# Minibinder design against a bacterial DUF4242 domain-containing protein

The target is a bacterial DUF4242 domain-containing protein, possibly just one domain of it.

Target sequence: MPTFMIVRDIPGASAMTEEQASQTVAMSEGTLTAMRGEGKDIAQERSFVVGDNIFCVYNASSAELIHEHSKRTGIPLTSVREVAGEIQHDTSGY

Starting minibinder: QSLEERIEEAKEKIQKKYQEFAKKNANKPASKKLKKKVKKAVRKALKEAGLPELKEEAEEKIEEASKKGKNGLFLFLYNLEVMQFLNQVAAAQ

Predicted complex (target, then binder):
């Protein structure tokens, strides 16, 4: 299944309280759950809040599902790019 | 036009206005003027979508969001809270 890197420009994102972040997560995951119930292959893998951005890694059968999620939630979508691969270091001796 | 179709139309209009406000105001200090413009835009979107009765509750969500953050975060939170409210209205059918 393809993996996508998503950038969301949200000025003030790093100032979100735990409650505000929890509300955002609930809205986002609730929508993803509904989309999966409709037979759509989409899931959040991991997200990072960095400065005024949220970087999200999603697994989805197409980029169109990423755009649908953004439309249904209203959560901003600045860019969607398919991940070409993952680079992993072996840090087992650390 | 079904309730669900009217809700989707209202959501689209409100999201478009949020994006416009975010482009113009994200890095500016919070202001009462921006809050008034947001309330006006949401009210207009609801009226045009045939949902004027939702005005008061949507404006309550906007007011609560304005207490929680700086200008850019206020814009994000108001849009999120209004979208959540409209989704709940549609789901209650």
């Amino acid at each position: 299944m393809p993996t996508f890197m998503i950038v969301r420009d949200i000025p003030g994102a790093s100032a979100m309280t735990e409650e505000q972040a929890s509300q955002t997560v609930a809205m986002s995951e609730g929508t993803l759950t509904a989309m999966r119930g409709e037979g759509k292959d989409i899931a959040q893998e991991r997200s990072f809040v960095v400065g005024d951005n949220i970087f999200c890694v999603y697994n989805a059968s197409s980029a169109e599902l990423i755009h649908e999620h953004s439309k249904r939630t209203g959560i901003p979508l600045t860019s969607v790019r398919e991940v070409a691969g993952e680079i992993q270091h072996d840090t087992s001796g650390y | 036009q079904s309730l669900e179709e009217r809700i989707e139309e209202a959501k689209e209009k409100i999201q478009k206005k949020y994006q416009e406000f975010a482009k113009k105001n994200a890095n500016k200090p919070a202001s009462k003027k921006l809050k008034k413009k947001v309330k006006k835009a949401v009210r207009k979107a609801l009226k045009e979508a045939g949902l004027p009765e939702l005005k008061e509750e949507a404006e309550e969500k906007i007011e609560e969001a304005s207490k929680k953050g700086k200008n850019g975060l206020f814009l994000f939170l108001y849009n999120l809270e209004v979208m959540q409210f409209l989704n709940q209205v549609a789901a209650a059918q």

All structures and binding outcomes here are computed predictions, not measurements.

## Helix 1 and the adjoining loop

What is modeled first is Lys11Gln with Ala26Leu, and it appears to impair binding relative to the template, the best design so far. The template's Lys11, on helix 1, hydrogen-bonds to the backbone of target Arg72, while its loop residue Ala26 rests on target Pro11. Glutamine gives up charge and reach, and leucine adds branched bulk. The mutant has no reliable pose, so neither can be singled out.

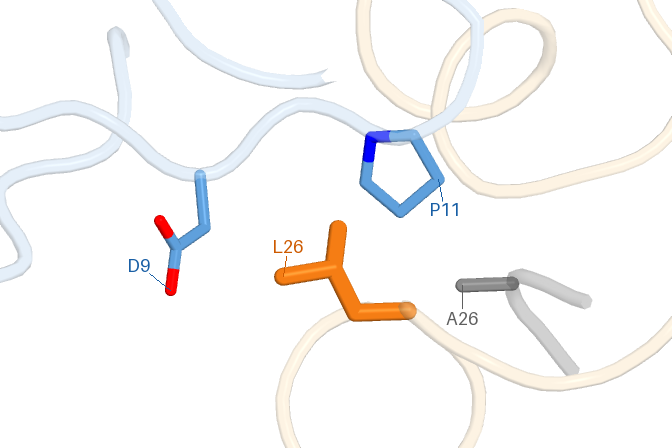
Ala26Leu near target Asp9 and Pro11, with the old side chain gray, the new one orange and target residues blue. These views use one predicted model apiece and draw its polar contacts as dashes; the text follows the consensus of the predictions, so the two can differ.

The mutant Lys11Pro with Leu80Tyr behaves in the prediction as a compromised binder. Proline cannot supply lysine's hydrogen bond and may distort helix 1. Leu80, on binder helix 4, lies against target Thr24, Met27 and Ile75, where tyrosine could be too large. Both explanations are inferences, since the complex is not modeled with confidence.

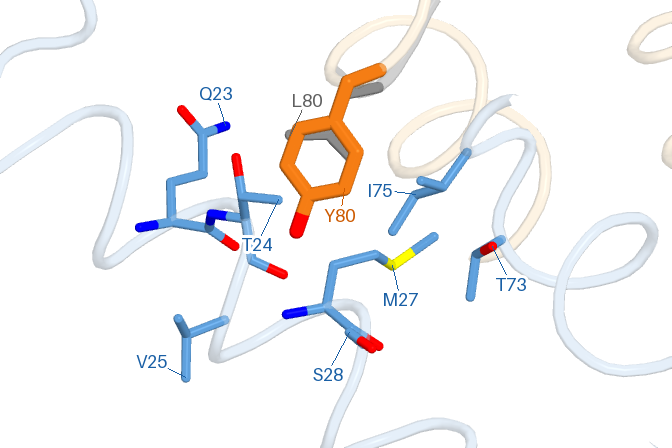
Leu80Tyr near target Thr24, Met27 and Ile75, with the mutant laid onto the template's pose.

Annotation for Lys11Glu with Tyr18Trp: predicted to reduce affinity. Glutamate cannot donate a hydrogen bond to the target's backbone as lysine does, and tryptophan enlarges the helix 1 ring that meets target Pro76. The pose is too uncertain to show which matters.

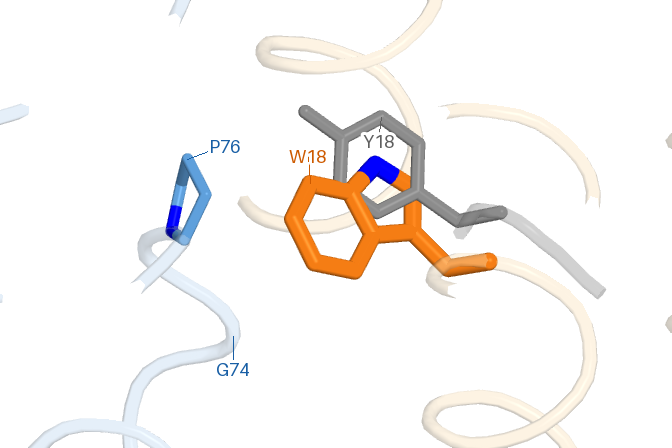
Tyr18Trp beside target Gly74 and Pro76.

## Helix 4 and its neighbors

Relative to the template, Gln15Glu with Phe76Glu makes the predicted interaction weaker. Binder Gln15 hydrogen-bonds to the backbone of target Lys71 and touches target Gly74. Binder Phe76 nestles among the target's Ile10, Thr24, Ile75 and Pro76. No dependable pose emerges, but putting a charge in that largely nonpolar site is probably costly, as is losing glutamine's hydrogen-bond donor.

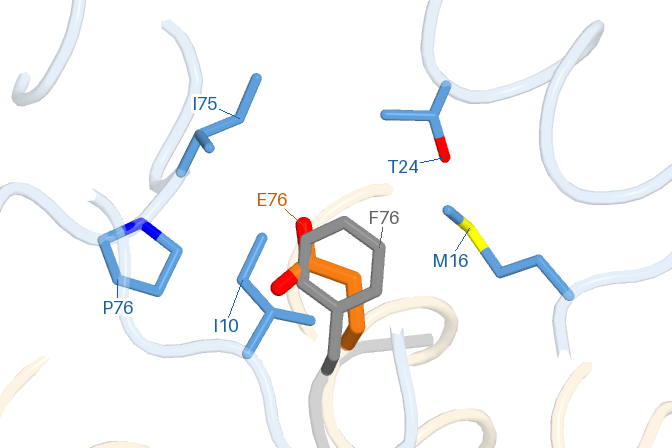
Phe76Glu among target Ile10, Met16, Thr24, Ile75 and Pro76.

Predicted binding with Tyr18His, Ala26Leu and Glu81Met worsens. Histidine offers target Pro76 a smaller, more polar ring, and leucine again replaces the alanine on target Pro11. Glu81, on binder helix 4, only grazes target Gln23. With three replacements and no trustworthy pose, the cause stays open.

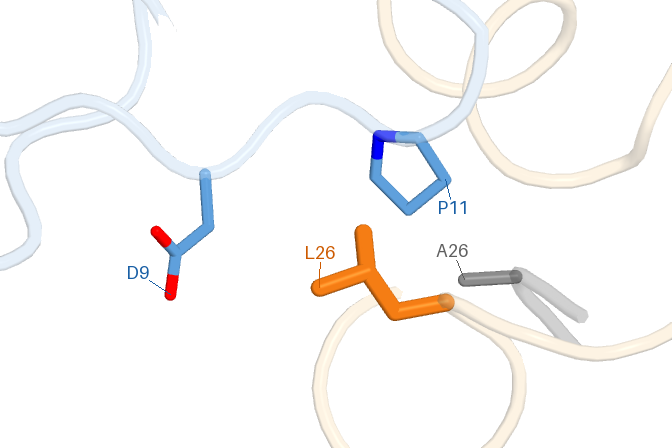
Ala26Leu beside target Asp9 and Pro11.

What Ala26Val with Leu73Met does, basically, is reduce predicted binding. Leu73, on binder helix 4, contacts target Ala15 and Met16 and shares a backbone hydrogen bond with target Pro11. Both replacements stay nonpolar, so shape may be the difficulty, although the model cannot place this mutant with any certainty.

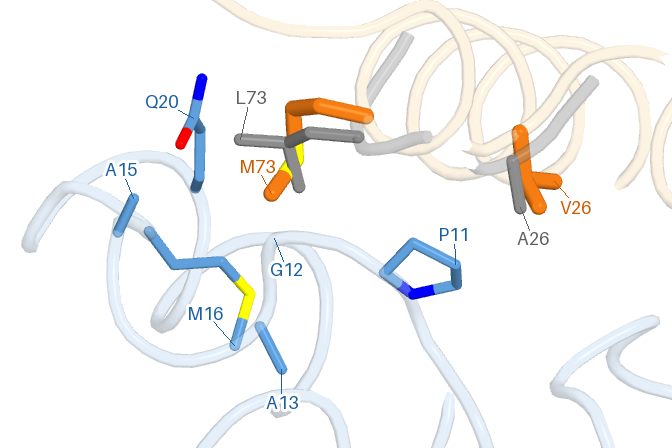
Leu73Met and Ala26Val, with target Pro11, Gly12, Ala15 and Met16.

The next mutant modeled is Leu73Asn with Leu80Asp, and it appears to impair binding. Two leucines that cover nonpolar target surface, including Met16, Met27 and Ile75, give way to short polar side chains. Lost hydrophobic contact is a plausible cause, with no firm pose to confirm it.

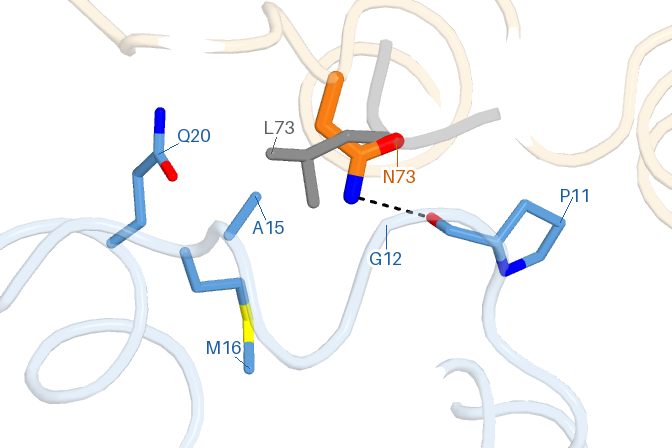
Leu73Asn near target Pro11, Ala15, Met16 and Gln20.

The mutant Phe76Ile with Met83His is predicted to be a poorer binder than the template. Isoleucine keeps binder position 76 hydrophobic but lacks the ring's breadth, while histidine replaces a flexible helix 4 side chain lying on target Thr73. The pose is again unresolved, and either could be responsible.

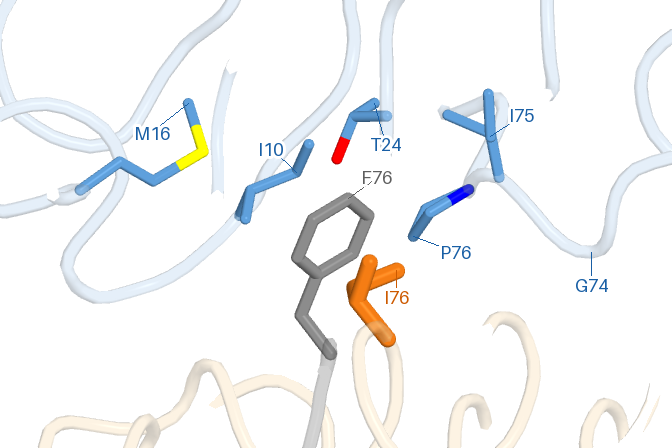
Phe76Ile among target Ile10, Met16, Thr24, Ile75 and Pro76.

Annotation for Ala26Met with Phe76Tyr: predicted to enhance affinity greatly. Binder Met26 keeps the contact with target Pro11, and Tyr76 retains all of phenylalanine's partners while adding target Met16. The pose shifts: binder Leu73 gains target Gly12, Gln15 loses its hold on target Lys71 and Gly74, and binder Lys68 loses a backbone hydrogen bond to target Gln20.

Unbranched methionine may adapt to the proline better than leucine or valine, but none of the three is tested alone. This mutant becomes the template.

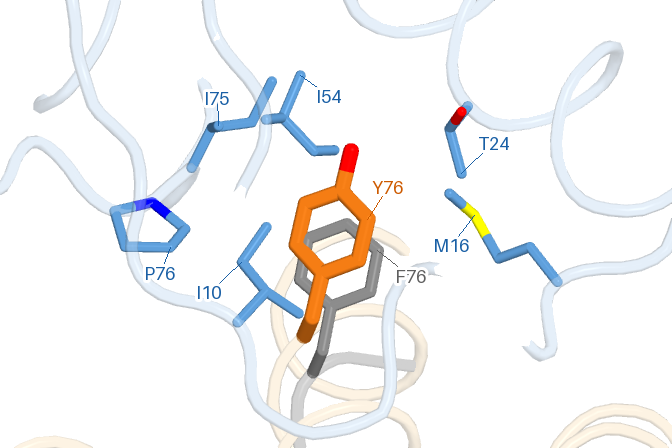
Phe76Tyr among target Ile10, Met16, Thr24, Ile54, Ile75 and Pro76.

Relative to this template, Gln19Lys, Tyr76Phe and Met83Phe together make the modeled interaction stronger. Binder position 19, on helix 1, has no lasting target contact before or after. The restored Phe76 keeps target Met16 but lets go of target Ile75, and Phe83 extends from target Thr73 onto Gly74, whose lack of a side chain may leave room for a flat ring. Binder Gln15 now touches and hydrogen-bonds to that glycine, and Lys68 recovers its bond to target Gln20.

The tyrosine hydroxyl thus seems dispensable, though no single replacement earns the credit. All three are carried forward with Met26.

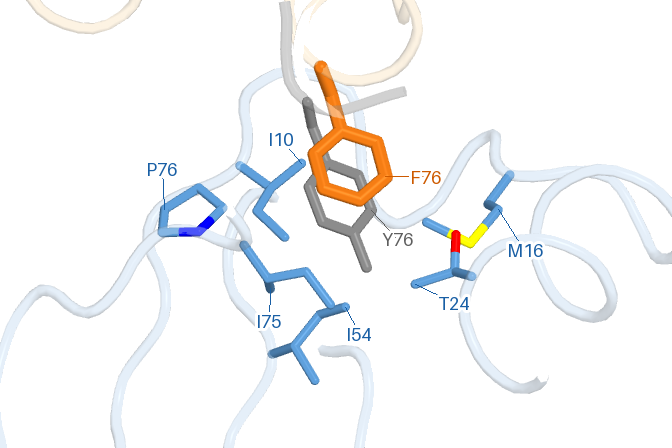
Tyr76Phe among target Ile10, Met16, Thr24, Ile75 and Pro76.

## Helix 1 facing target Lys71 and Arg72

Computed binding with Glu12Thr and Ala22Asp worsens. The template's Glu12 forms a salt bridge with target Lys71, which short, neutral threonine cannot maintain. Binder Ala22, also on helix 1, brushes target Pro11, whereas aspartate makes no stable contact. Binder Gln15 also loses target Gly74. A backbone bond from binder Leu73 to target Pro11 and contact between Phe76 and target Ile75 return, apparently without compensating.

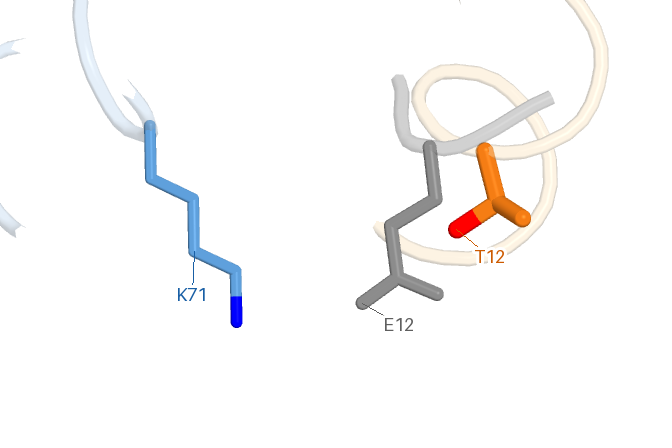
Glu12Thr opposite target Lys71.

What Glu8Lys, Lys11Ala and Leu80Ala do together is sharply reduce predicted binding. In the template, helix 1 residues Glu8 and Lys11 only skim the target around Lys71, while Leu80 covers target Gln23, Thr24, Met27 and Ile75. Alanine would leave much of that patch bare, and a lysine at binder position 8 could repel target Lys71. No credible pose is available to separate these effects.

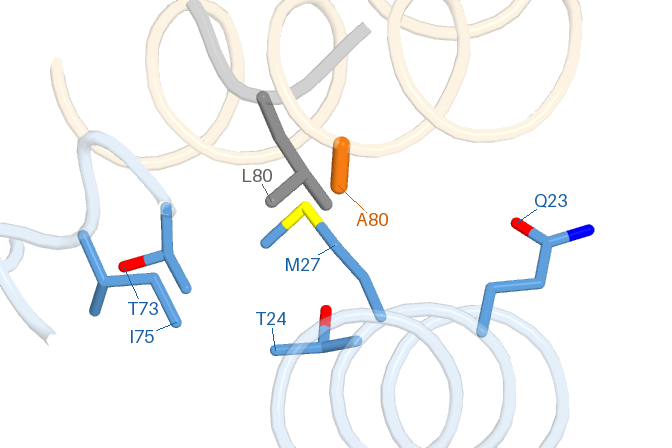
Leu80Ala near target Gln23, Thr24, Met27, Thr73 and Ile75.

What is modeled next is Lys11Ser with Glu12Leu, and it appears to impair binding severely. Serine shortens a side chain that only just reaches target Lys71 and Arg72, and leucine cannot form the salt bridge. The pose is uncertain, but this second setback on removing binder Glu12 suggests that the charge pair matters.

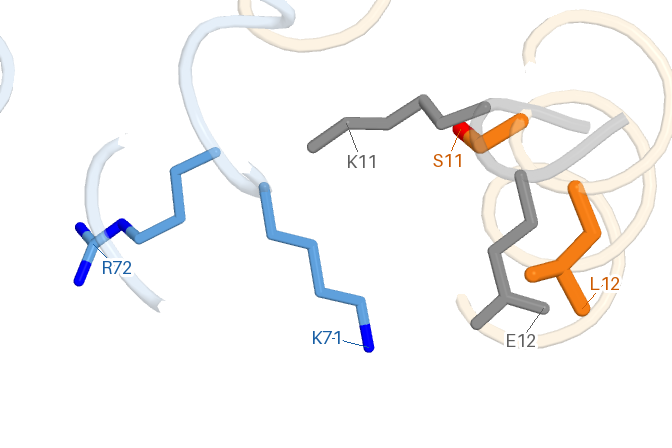
Lys11Ser and Glu12Leu opposite target Lys71 and Arg72.

## Around the target's Pro11 loop

The mutant Asn27Gly with Gly72Pro behaves in the model as a much improved binder. In the binder's loop, Asn27 leans on target Pro11, while its successor Gly27 makes a backbone hydrogen bond to target Asp52. On helix 4, Pro72 settles against target Pro11, which the glycine hardly reaches. Glycine may let the loop turn toward the aspartate, and proline may steady the helix while supplying a nonpolar ring, but their shares are unknown.

Binder Lys11 and Tyr18 gain hydrogen bonds to the backbone of target Lys71 and Asp9, respectively, and Ala22 closes on target Pro11. Binder Gln15 releases target Gly74, and Leu77 releases target Gln20. This mutant becomes the template.

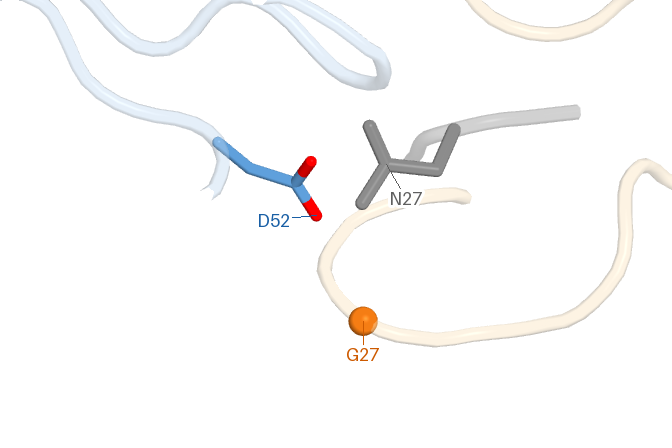
Asn27Gly beside target Asp52, with the old binder laid onto the new pose.

Annotation for Leu73Gln with Phe76His: expected to reduce affinity. Binder Gln73 hydrogen-bonds to target Gln20 and the backbone of target Ala15 but leaves target Met16. Binder His76 keeps target Ile10 and hydrogen-bonds to Thr24, yet gives up the target's Met16 and Pro76. On helix 1, Gln15 gains a bond to the backbone of target Ser70, but the Lys11 and Tyr18 hydrogen bonds and the Glu12 salt bridge disappear. The new polar contacts seem a poor exchange for these links and the nonpolar packing.

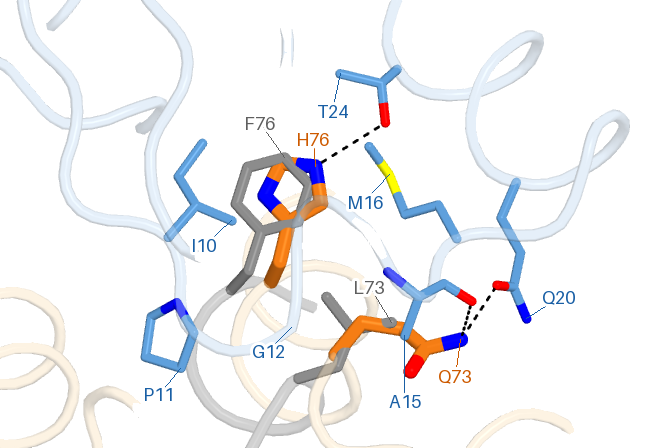
Leu73Gln and Phe76His with target Ile10, Ala15, Met16, Gln20 and Thr24.

Relative to the template, Asn25Thr with Leu73Val makes the predicted interaction far weaker. Thr25, on binder helix 1, presses on target Pro11, which asparagine scarcely touches. Binder Val73 keeps target Gly12 and Met16 and adds a backbone bond with Pro11. Helix 4 gains contacts with target Gln20, Thr24 and Ile75, but binder Leu80 loses target Gly74, and both Lys11 and Glu12 lose their bonds to target Lys71. Those losses may contribute, though the local contacts do not explain so large a drop.

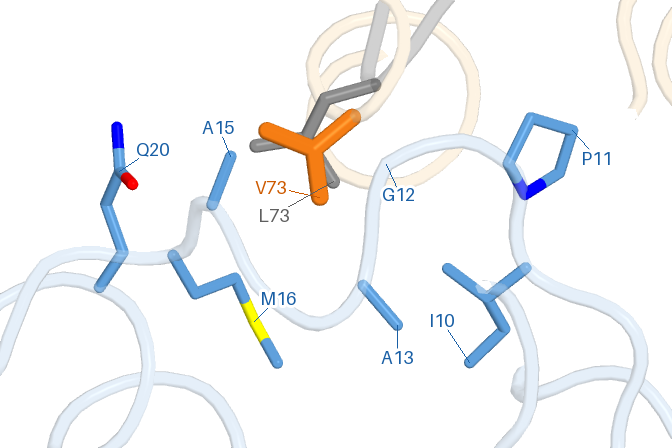
Leu73Val near target Pro11, Gly12, Ala15 and Met16.

## The interface as a whole

The best design carries Gln19Lys, Ala26Met, Asn27Gly, Gly72Pro and Met83Phe. It is predicted to bind far better than the starting minibinder, with a confidently modeled interface.

Final sequence: QSLEERIEEAKEKIQKKYKEFAKKNMGKPASKKLKKKVKKAVRKALKEAGLPELKEEAEEKIEEASKKGKNPLFLFLYNLEVFQFLNQVAAAQ

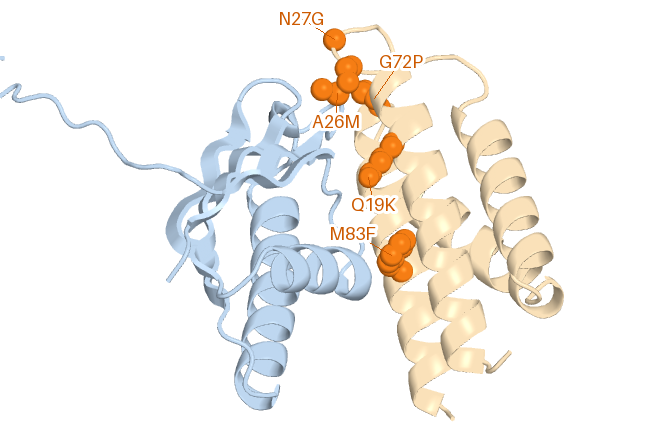
The final complex, with the target pale blue, the binder pale orange and side chains that differ from the start as orange spheres.

The predictions favor a nonpolar face on binder helix 4. An aromatic ring, phenylalanine or tyrosine, suits binder position 76, against target Ile10, Met16, Thr24 and Pro76. Leucine suits position 73, over target Gly12 and Met16, and position 80, over target Met27, Gly74 and Ile75. The binder's Phe83 covers target Lys71, Thr73 and Gly74. Target Pro11 is enclosed by binder Ala22, Met26, Pro72 and Leu75, while binder Gly27 offers its backbone to target Asp52.

Around this core, the favored contacts are polar. Binder Glu12 pairs with target Lys71 and Gln15 bonds to target Ser70. Binder Lys11, Tyr18, Asn79 and Asn87 hydrogen-bond to the backbone of target Lys71, Asp9, Gly74 and Arg72, respectively.

The predictions argue against removing binder Lys11 or Glu12, and against smaller, charged or strongly polar side chains at binder positions 73, 76 and 80, even where they add hydrogen bonds. Because every mutant combines replacements, these preferences are inferences from combinations, and no position is tested on its own.